Our target was a protein from Flavobacteriales containing an NTP pyrophosphohydrolase MazG-like domain, and the sequence used may represent just one domain of it. The site lay mainly along a helical stretch, where leucines and very small residues formed a nonpolar surface with charged side chains nearby.

This was the target sequence: MDKLISNVKTWASDKNLLKEENIHAQMLKVLEEVGETAGAILKKKDQEIIDGLGDSFVTLIILCYQLNLEPKDCLQKAWNEIKNRKGKTVNGTFIREE

And this was the starting design, a minibinder of 79 residues: SAEEARRRRILADTLLSIWYRGIPILVAMAPGPPAYIARLEAQAFAEADRVGQAIADGDEDGFDRPKERFISILRRIVQ

The predicted pose of the binder on its target:
Amino acid sequence: MDKLISNVKTWASDKNLLKEENIHAQMLKVLEEVGETAGAILKKKDQEIIDGLGDSFVTLIILCYQLNLEPKDCLQKAWNEIKNRKGKTVNGTFIREE
Amino acid sequence: SAEEARRRRILADTLLSIWYRGIPILVAMAPGPPAYIARLEAQAFAEADRVGQAIADGDEDGFDRPKERFISILRRIVQ
């Protein structure tokens, strides 16, 4: 995982994508990729689902670096918040206990 | 089947949860004239609704065009 994240960062740097001014375009790309992934799921096209999920990961990694954040630190923070979260899965959605 | 219809509704709701939250974020940063951006925002929500409905209905052919229009509208908002 760390090697792949590093490769994505280097690729994005080489393409001049890691500028803070690109955050709006990158956020748009996030919305586009999740829409394409939803379409692939609807159509049950397995390879397109894999491609859409992969493209979504790449897009979020780049967004992290544009914001001067490490993707691992973002993920670690999210894990720390959810690892002890209590609740149930109802109809495919995790519902928190209050 | 009823199970498949429920799964499509969950997929549609999940996508729209993300898209409905994303649209105002892009609009807040939009450089264009307010009246123009407001029109584009309304069109973006309308296309998102059409995509969500296509997913819920299992309408694979009806998904692509509103999705493409939605993304095209968002590109115009951020320009």

All the structures and binding effects here were predicted by computation, and none was measured.

In the starting model, the binder met the target with its first and third helices. From the first, L11 lay against target A38, I41 and L42, and L15 against V34 and A38. Binder W19 covered target L31 and G35 and formed a hydrogen bond to the backbone of L31. Farther along, binder L26 met target M27 and L28, and binder M29 met H24.

From the third helix, E60 and F63 gathered around target L42, with F63 also covering G39, while I71, L74 and R75 gathered around target L28. Salt bridges joined binder D64 to target K43 and binder R75 to target E32. Each mutant was made from, and compared with, the best design so far, which I'll call the parent. Every edit was to the binder.

The first mutant carried S72R, which was predicted to make it bind the target about as well as before. Neither the serine nor the much longer arginine found a lasting partner from this spot on the third helix. Elsewhere, binder I25 picked up a contact with target M27, to no evident benefit. The starting design remained the parent.

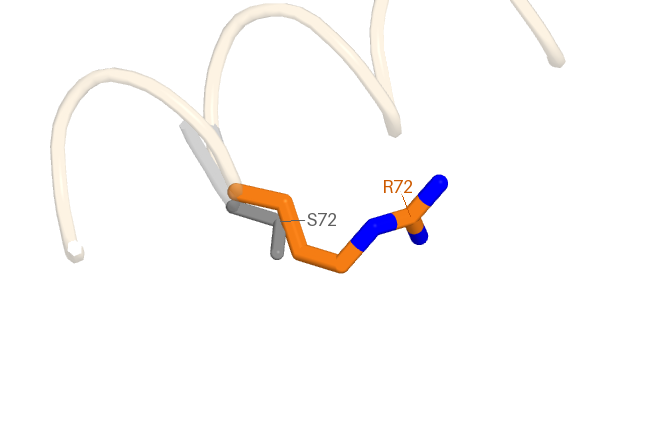
The S72R edit, with the old side chain in gray and the new one in orange; target residues, blue in these close-ups, were too distant to be drawn here. In every panel, a dashed line is a polar contact in that particular model; the text goes by what most predictions agree on, which may be fewer bonds.

Judged against the parent, the mutant with L15N and F63Q had a far looser predicted hold on the target. The leucine had covered target V34 and A38, and the phenylalanine G39 and L42. With polar amides in both places, the binder could not be placed reliably, so there were no new contacts to interpret. Losing nonpolar surface from both helices was a likely cause, though the two effects could not be separated. Neither edit was kept.

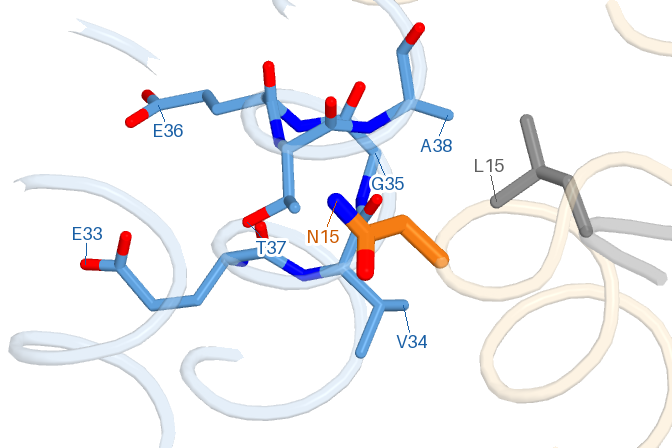
The L15N edit, with the mutant laid onto the parent's pose, beside target E33, V34, G35, E36, T37 and A38.

The K67F mutant was a keeper, expected to bind the target better. In the third helix, the lysine had only grazed target E36, despite their opposite charges. The phenylalanine settled against target E32, G35 and E36. Glycine has no side chain, so it leaves a shallow hollow on a helix, and the ring probably gained by covering that hollow and the carbon stems of the neighboring glutamates. Binder L11 and E60 lost touch with target L42, but this mutant still became the parent.

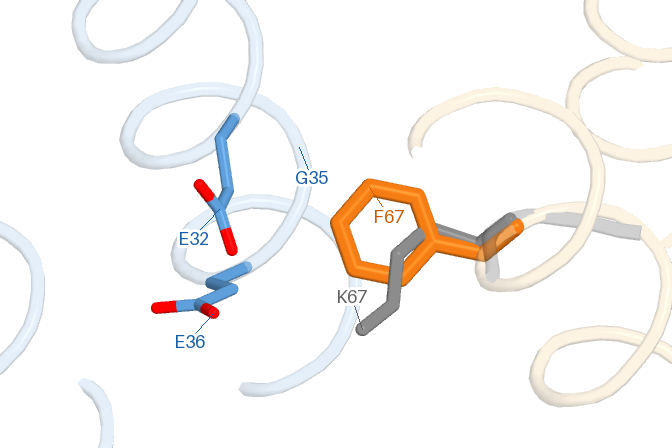
The K67F edit, with target E32, G35 and E36.

Adding P66A made the binder bind better again in the prediction. Neither proline nor alanine kept any regular contact with the target, so the benefit was presumably indirect. Proline lacks a backbone amide hydrogen and can distort a helix, and alanine may have steadied the third helix between F63 and F67. Across the binder, R8 and L11 now reached target L42, and L26 gained a backbone hydrogen bond to target H24. The parent now carried P66A and K67F.

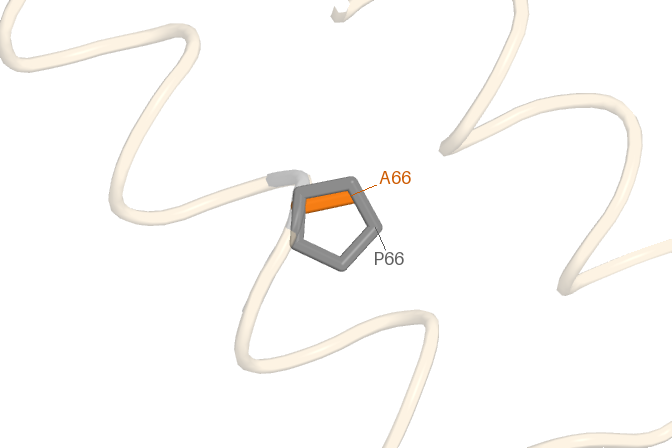
The P66A edit, with no target residue near enough to be drawn.

Set beside that parent, the I18L mutant had a looser computed grip. The isoleucine, in the first helix, had only brushed target L31 and V34, whereas leucine rested against both. Binder L26 also gained packing against target H24, but both it and binder L74 lost target L31. The new side chain may have won its place at their expense, which is a reason to look beyond the edited residue when judging a contact. I18 stayed.

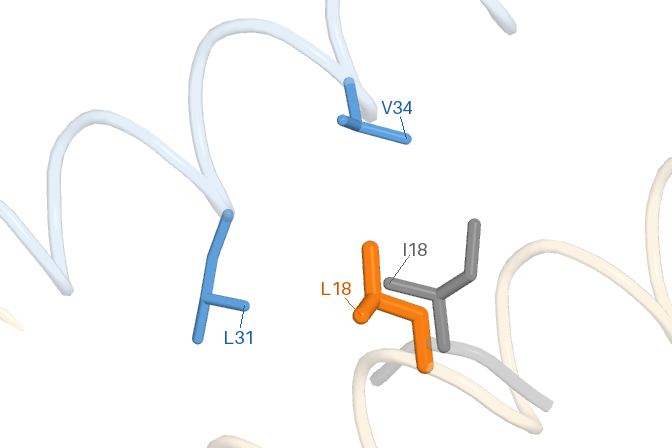
The I18L edit, with target L31 and V34.

The mutant combining R6W and V78E was one to keep, with better predicted binding. In the first helix, the arginine had lacked a steady partner, while the tryptophan reached N91 in a target loop. At the end of the third helix, glutamate retained the valine's contacts with target H24 and L28 and added A25. Binder L26 also came to lie against H24. Either edit could have helped by widening the interface, and both went into the parent.

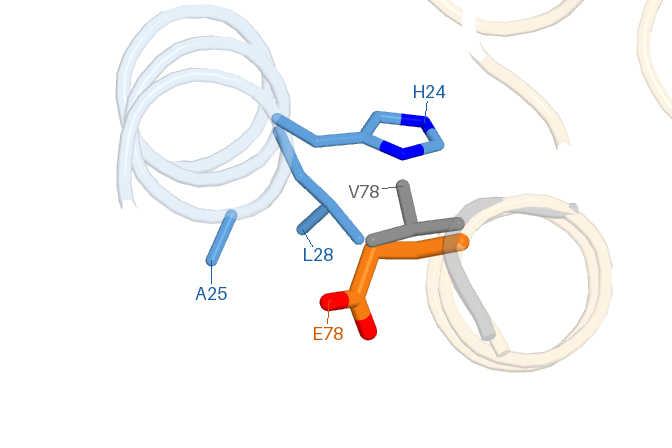
The V78E edit, with target H24, A25 and L28.

F63L made the binder bind far worse, according to the prediction. The phenylalanine had lain over target G39 and L42, but leucine only skimmed those residues and K43, and binder E60 lost its contact with L42. Because this edit came alone, it showed that being hydrophobic was not enough here. The surface over a glycine seemed to call for the reach and flat face of a ring. The parent kept F63.

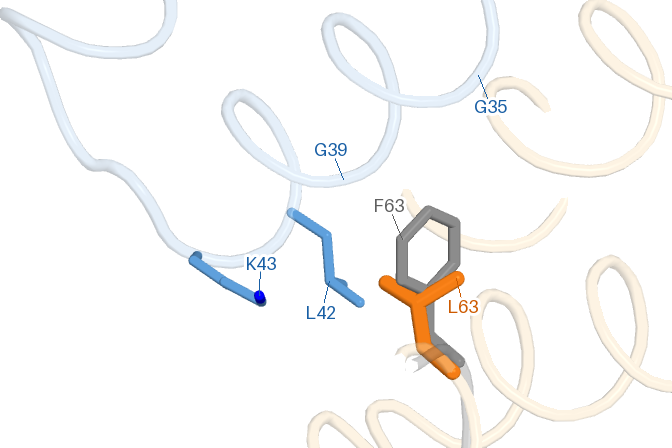
The F63L edit, with target G35, G39, L42 and K43.

Compared with the parent, the mutant carrying W6A and W19F had a much weaker modelled hold. Alanine gave up the contact with target N91. Phenylalanine, smaller than tryptophan and lacking its ring NH, lost the hydrogen bond to the backbone of target L31 and scarcely reached L31 or G35. Binder I25 and L26 also came away from target M27, and L26 lost its hydrogen bond to H24. The first helix appeared to have loosened broadly, though neither edit could be blamed alone, and both were discarded.

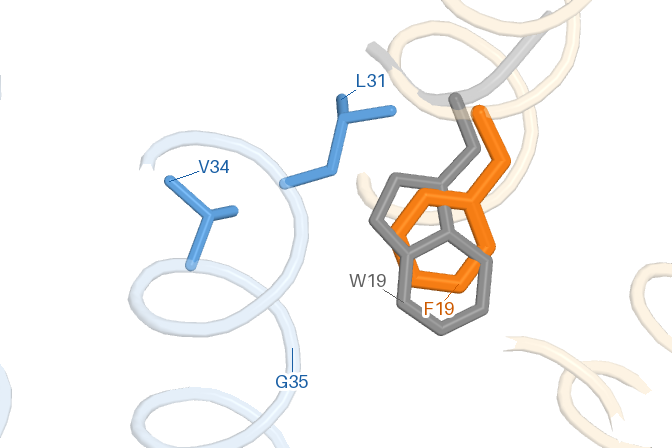
The W19F edit, with target L31, V34 and G35.

The F63Y and E78V mutant was one to drop, predicted to bind worse. Tyrosine still covered target G39 and L42 and added a hydrogen bond to the backbone of G35. Valine, back at position 78, touched target H24, A25 and L28 just as glutamate had. The contacts therefore did not explain the decline. Burying a hydroxyl may have cost more than the new bond repaid, or the glutamate's charge may have mattered.

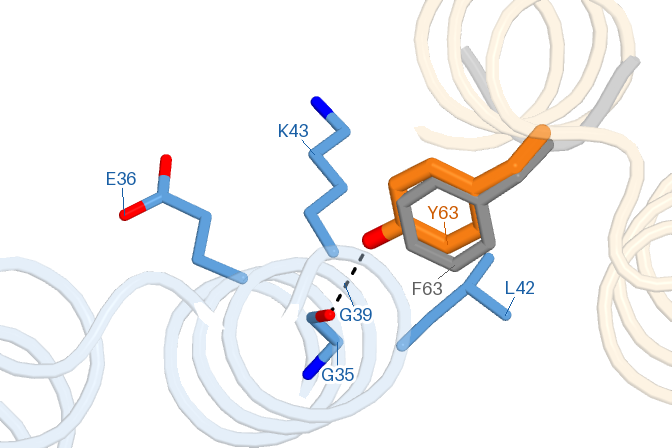
The F63Y edit, with target G35, E36, G39, L42 and K43.

Together, G22P and I55L were computed to make the binder bind far worse. Both positions went from marginal contact to real packing, with proline in the first helix against target M27 and L31, and leucine in the second against A38 and L42. Binder I18 gained target V34 as well. However, binder L26 lost target L28 and L31 along with its hydrogen bond to H24. A proline one turn before L26 could well have bent the helix, although I55L may have contributed. The parent stood.

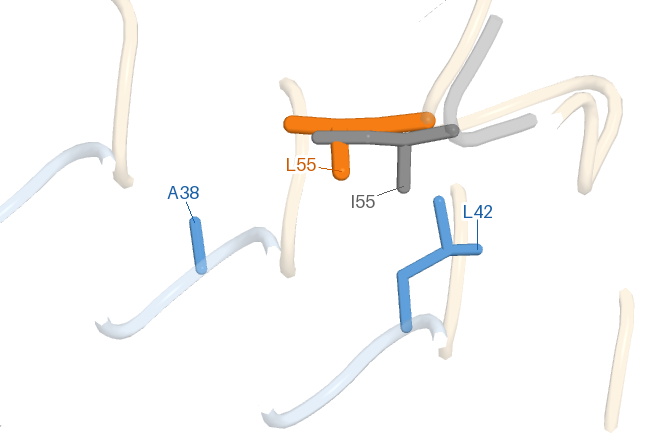
The I55L edit, with target A38 and L42.

Against the parent, the L15F and D59N mutant's predicted hold was far looser. Binder L15 had fitted against target V34, G35 and A38, while D59, in a loop, had hardly touched L42. No dependable arrangement of the complex emerged for the mutant. A ring may have been too bulky for the leucine's close fit, but that remained a guess, with a charge removed at the same time. Neither edit went forward.

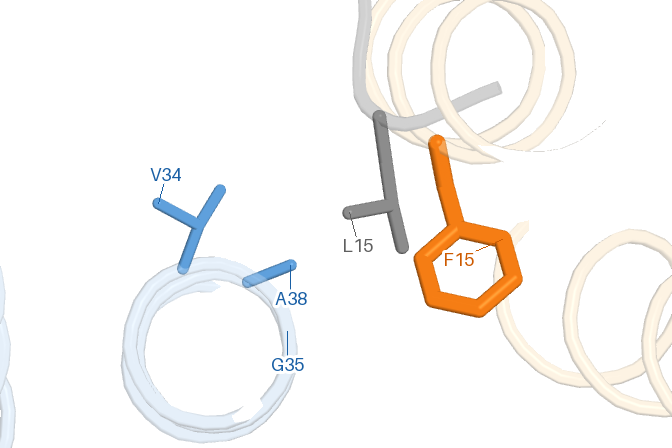
The L15F edit, with target V34, G35 and A38.

The mutant with I23L and E60D was also set aside, as it was expected to bind worse. Position 23, in the first helix, made only glancing contact with target L31 either way. At position 60, glutamate had reached target L42 and K43, but aspartate, with the same charge and one carbon fewer, retained only K43. Binder I55 did move against L42. The shorter reach was a plausible cause, though an effect of I23L could not be excluded.

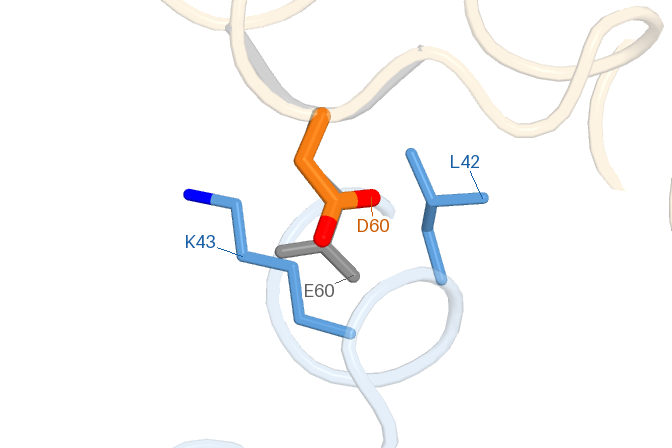
The E60D edit, with target L42 and K43.

L15H with M29Q made the modelled binding far worse. Histidine kept target V34 and A38 but lost G35, and glutamine, farther along the first helix, kept target H24 but lost M27. Between them, the hydrogen bonds from binder W19 to target L31 and from binder L26 to target H24 disappeared, and L26 left L28. More polar side chains at these two points probably unseated the stretch between them. The parent was unchanged.

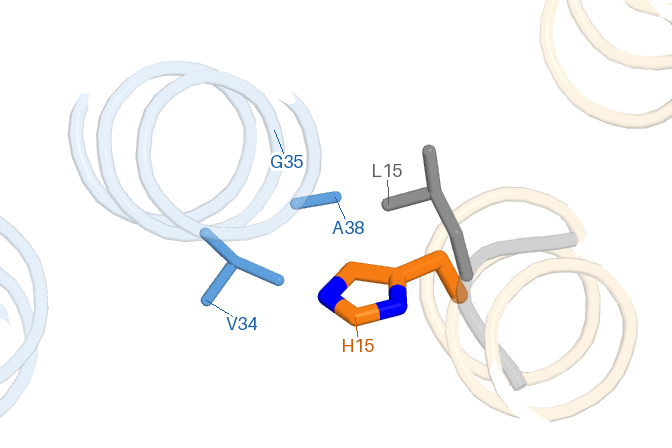
The L15H edit, with target V34, G35 and A38.

Relative to the parent, the F63N and E78N mutant was predicted to hold the target much more loosely. Asparagine at 63 still touched target L42 but uncovered G39. Asparagine at 78 formed a hydrogen bond to target H24 and stayed against H24 and L28, while losing A25. Binder L26 also lost target L31. Given what F63L had done alone, the missing ring was the likelier culprit. Both edits were left behind.

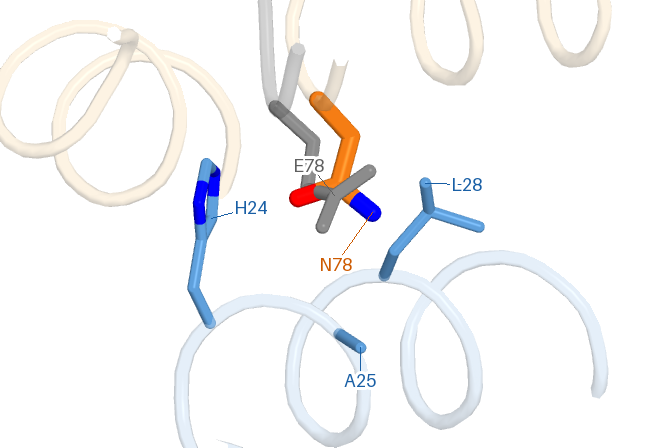
The E78N edit, with target H24, A25 and L28.

The L11F mutant was a clear drop, computed to bind far worse. From the first helix, leucine had met target A38, I41 and L42, whereas phenylalanine met only A38 and I41. That modest change in contacts did not fully account for so large a decline. It suggested that a branched side chain fitted among these residues in a way that a larger, flat ring could not.

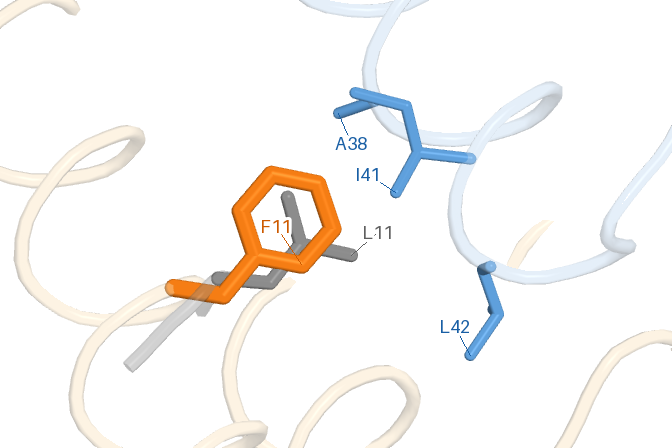
The L11F edit, with target A38, I41 and L42.

L15E and G58S were predicted to make the binder bind worse. Glutamate stayed against target V34 and A38 but lost G35, and binder E78 lost target L28. Loop position 58 only grazed target L42, whether as glycine or serine. Placing a charge on a nonpolar patch was the likely cost, though the decline was milder than for the other pairs that replaced L15. Neither edit was adopted.

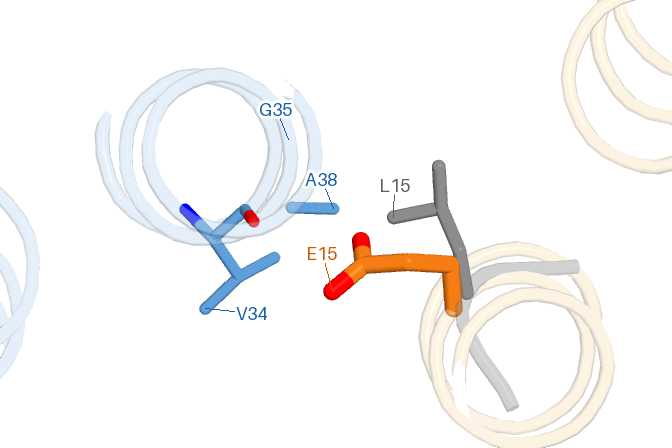
The L15E edit, with target V34, G35 and A38.

That left the design carrying R6W, P66A, K67F and V78E as the best overall. It was predicted to bind far better than the starting design, and its interface was modelled with confidence.

This was its sequence: SAEEAWRRRILADTLLSIWYRGIPILVAMAPGPPAYIARLEAQAFAEADRVGQAIADGDEDGFDRAFERFISILRRIEQ

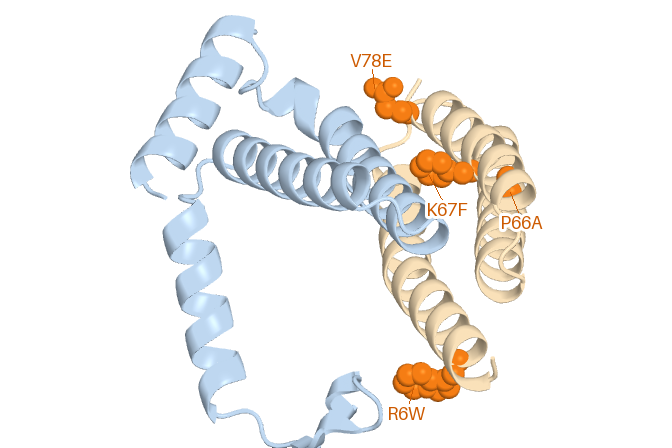
The whole final complex, with the target in pale blue, the binder in pale orange and the side chains that differed from the start as orange spheres.

So what did this target want from a binder? The predictions favored aromatic rings over its helical glycines, with binder F63 on target G39 and binder F67 and W19 around G35. Single edits supported phenylalanine at 63 and 67, while the case for tryptophan and its hydrogen bond at 19 rested on a paired edit. Around target A38, they favored leucine at binder position 11 and apparently at 15, where every replacement fared worse but none was tested alone.

Around that core, the favored design kept binder L26 and L74 against target L28 and L31, with a backbone hydrogen bond from L26 to target H24, and had helix-friendly alanine at 66. Binder E4, D64 and R75 formed salt bridges with target K44, K43 and E32, respectively, though these were never tested, and binder W6 and E78 earned their places as a pair. The predictions argued against removing the ring at 63, enlarging 11, putting bulky or polar residues at 15 and, probably, placing proline within the first helix. Above all, they favored well-seated helices and side chains of the right shape over new contacts that came at the cost of those around binder L26.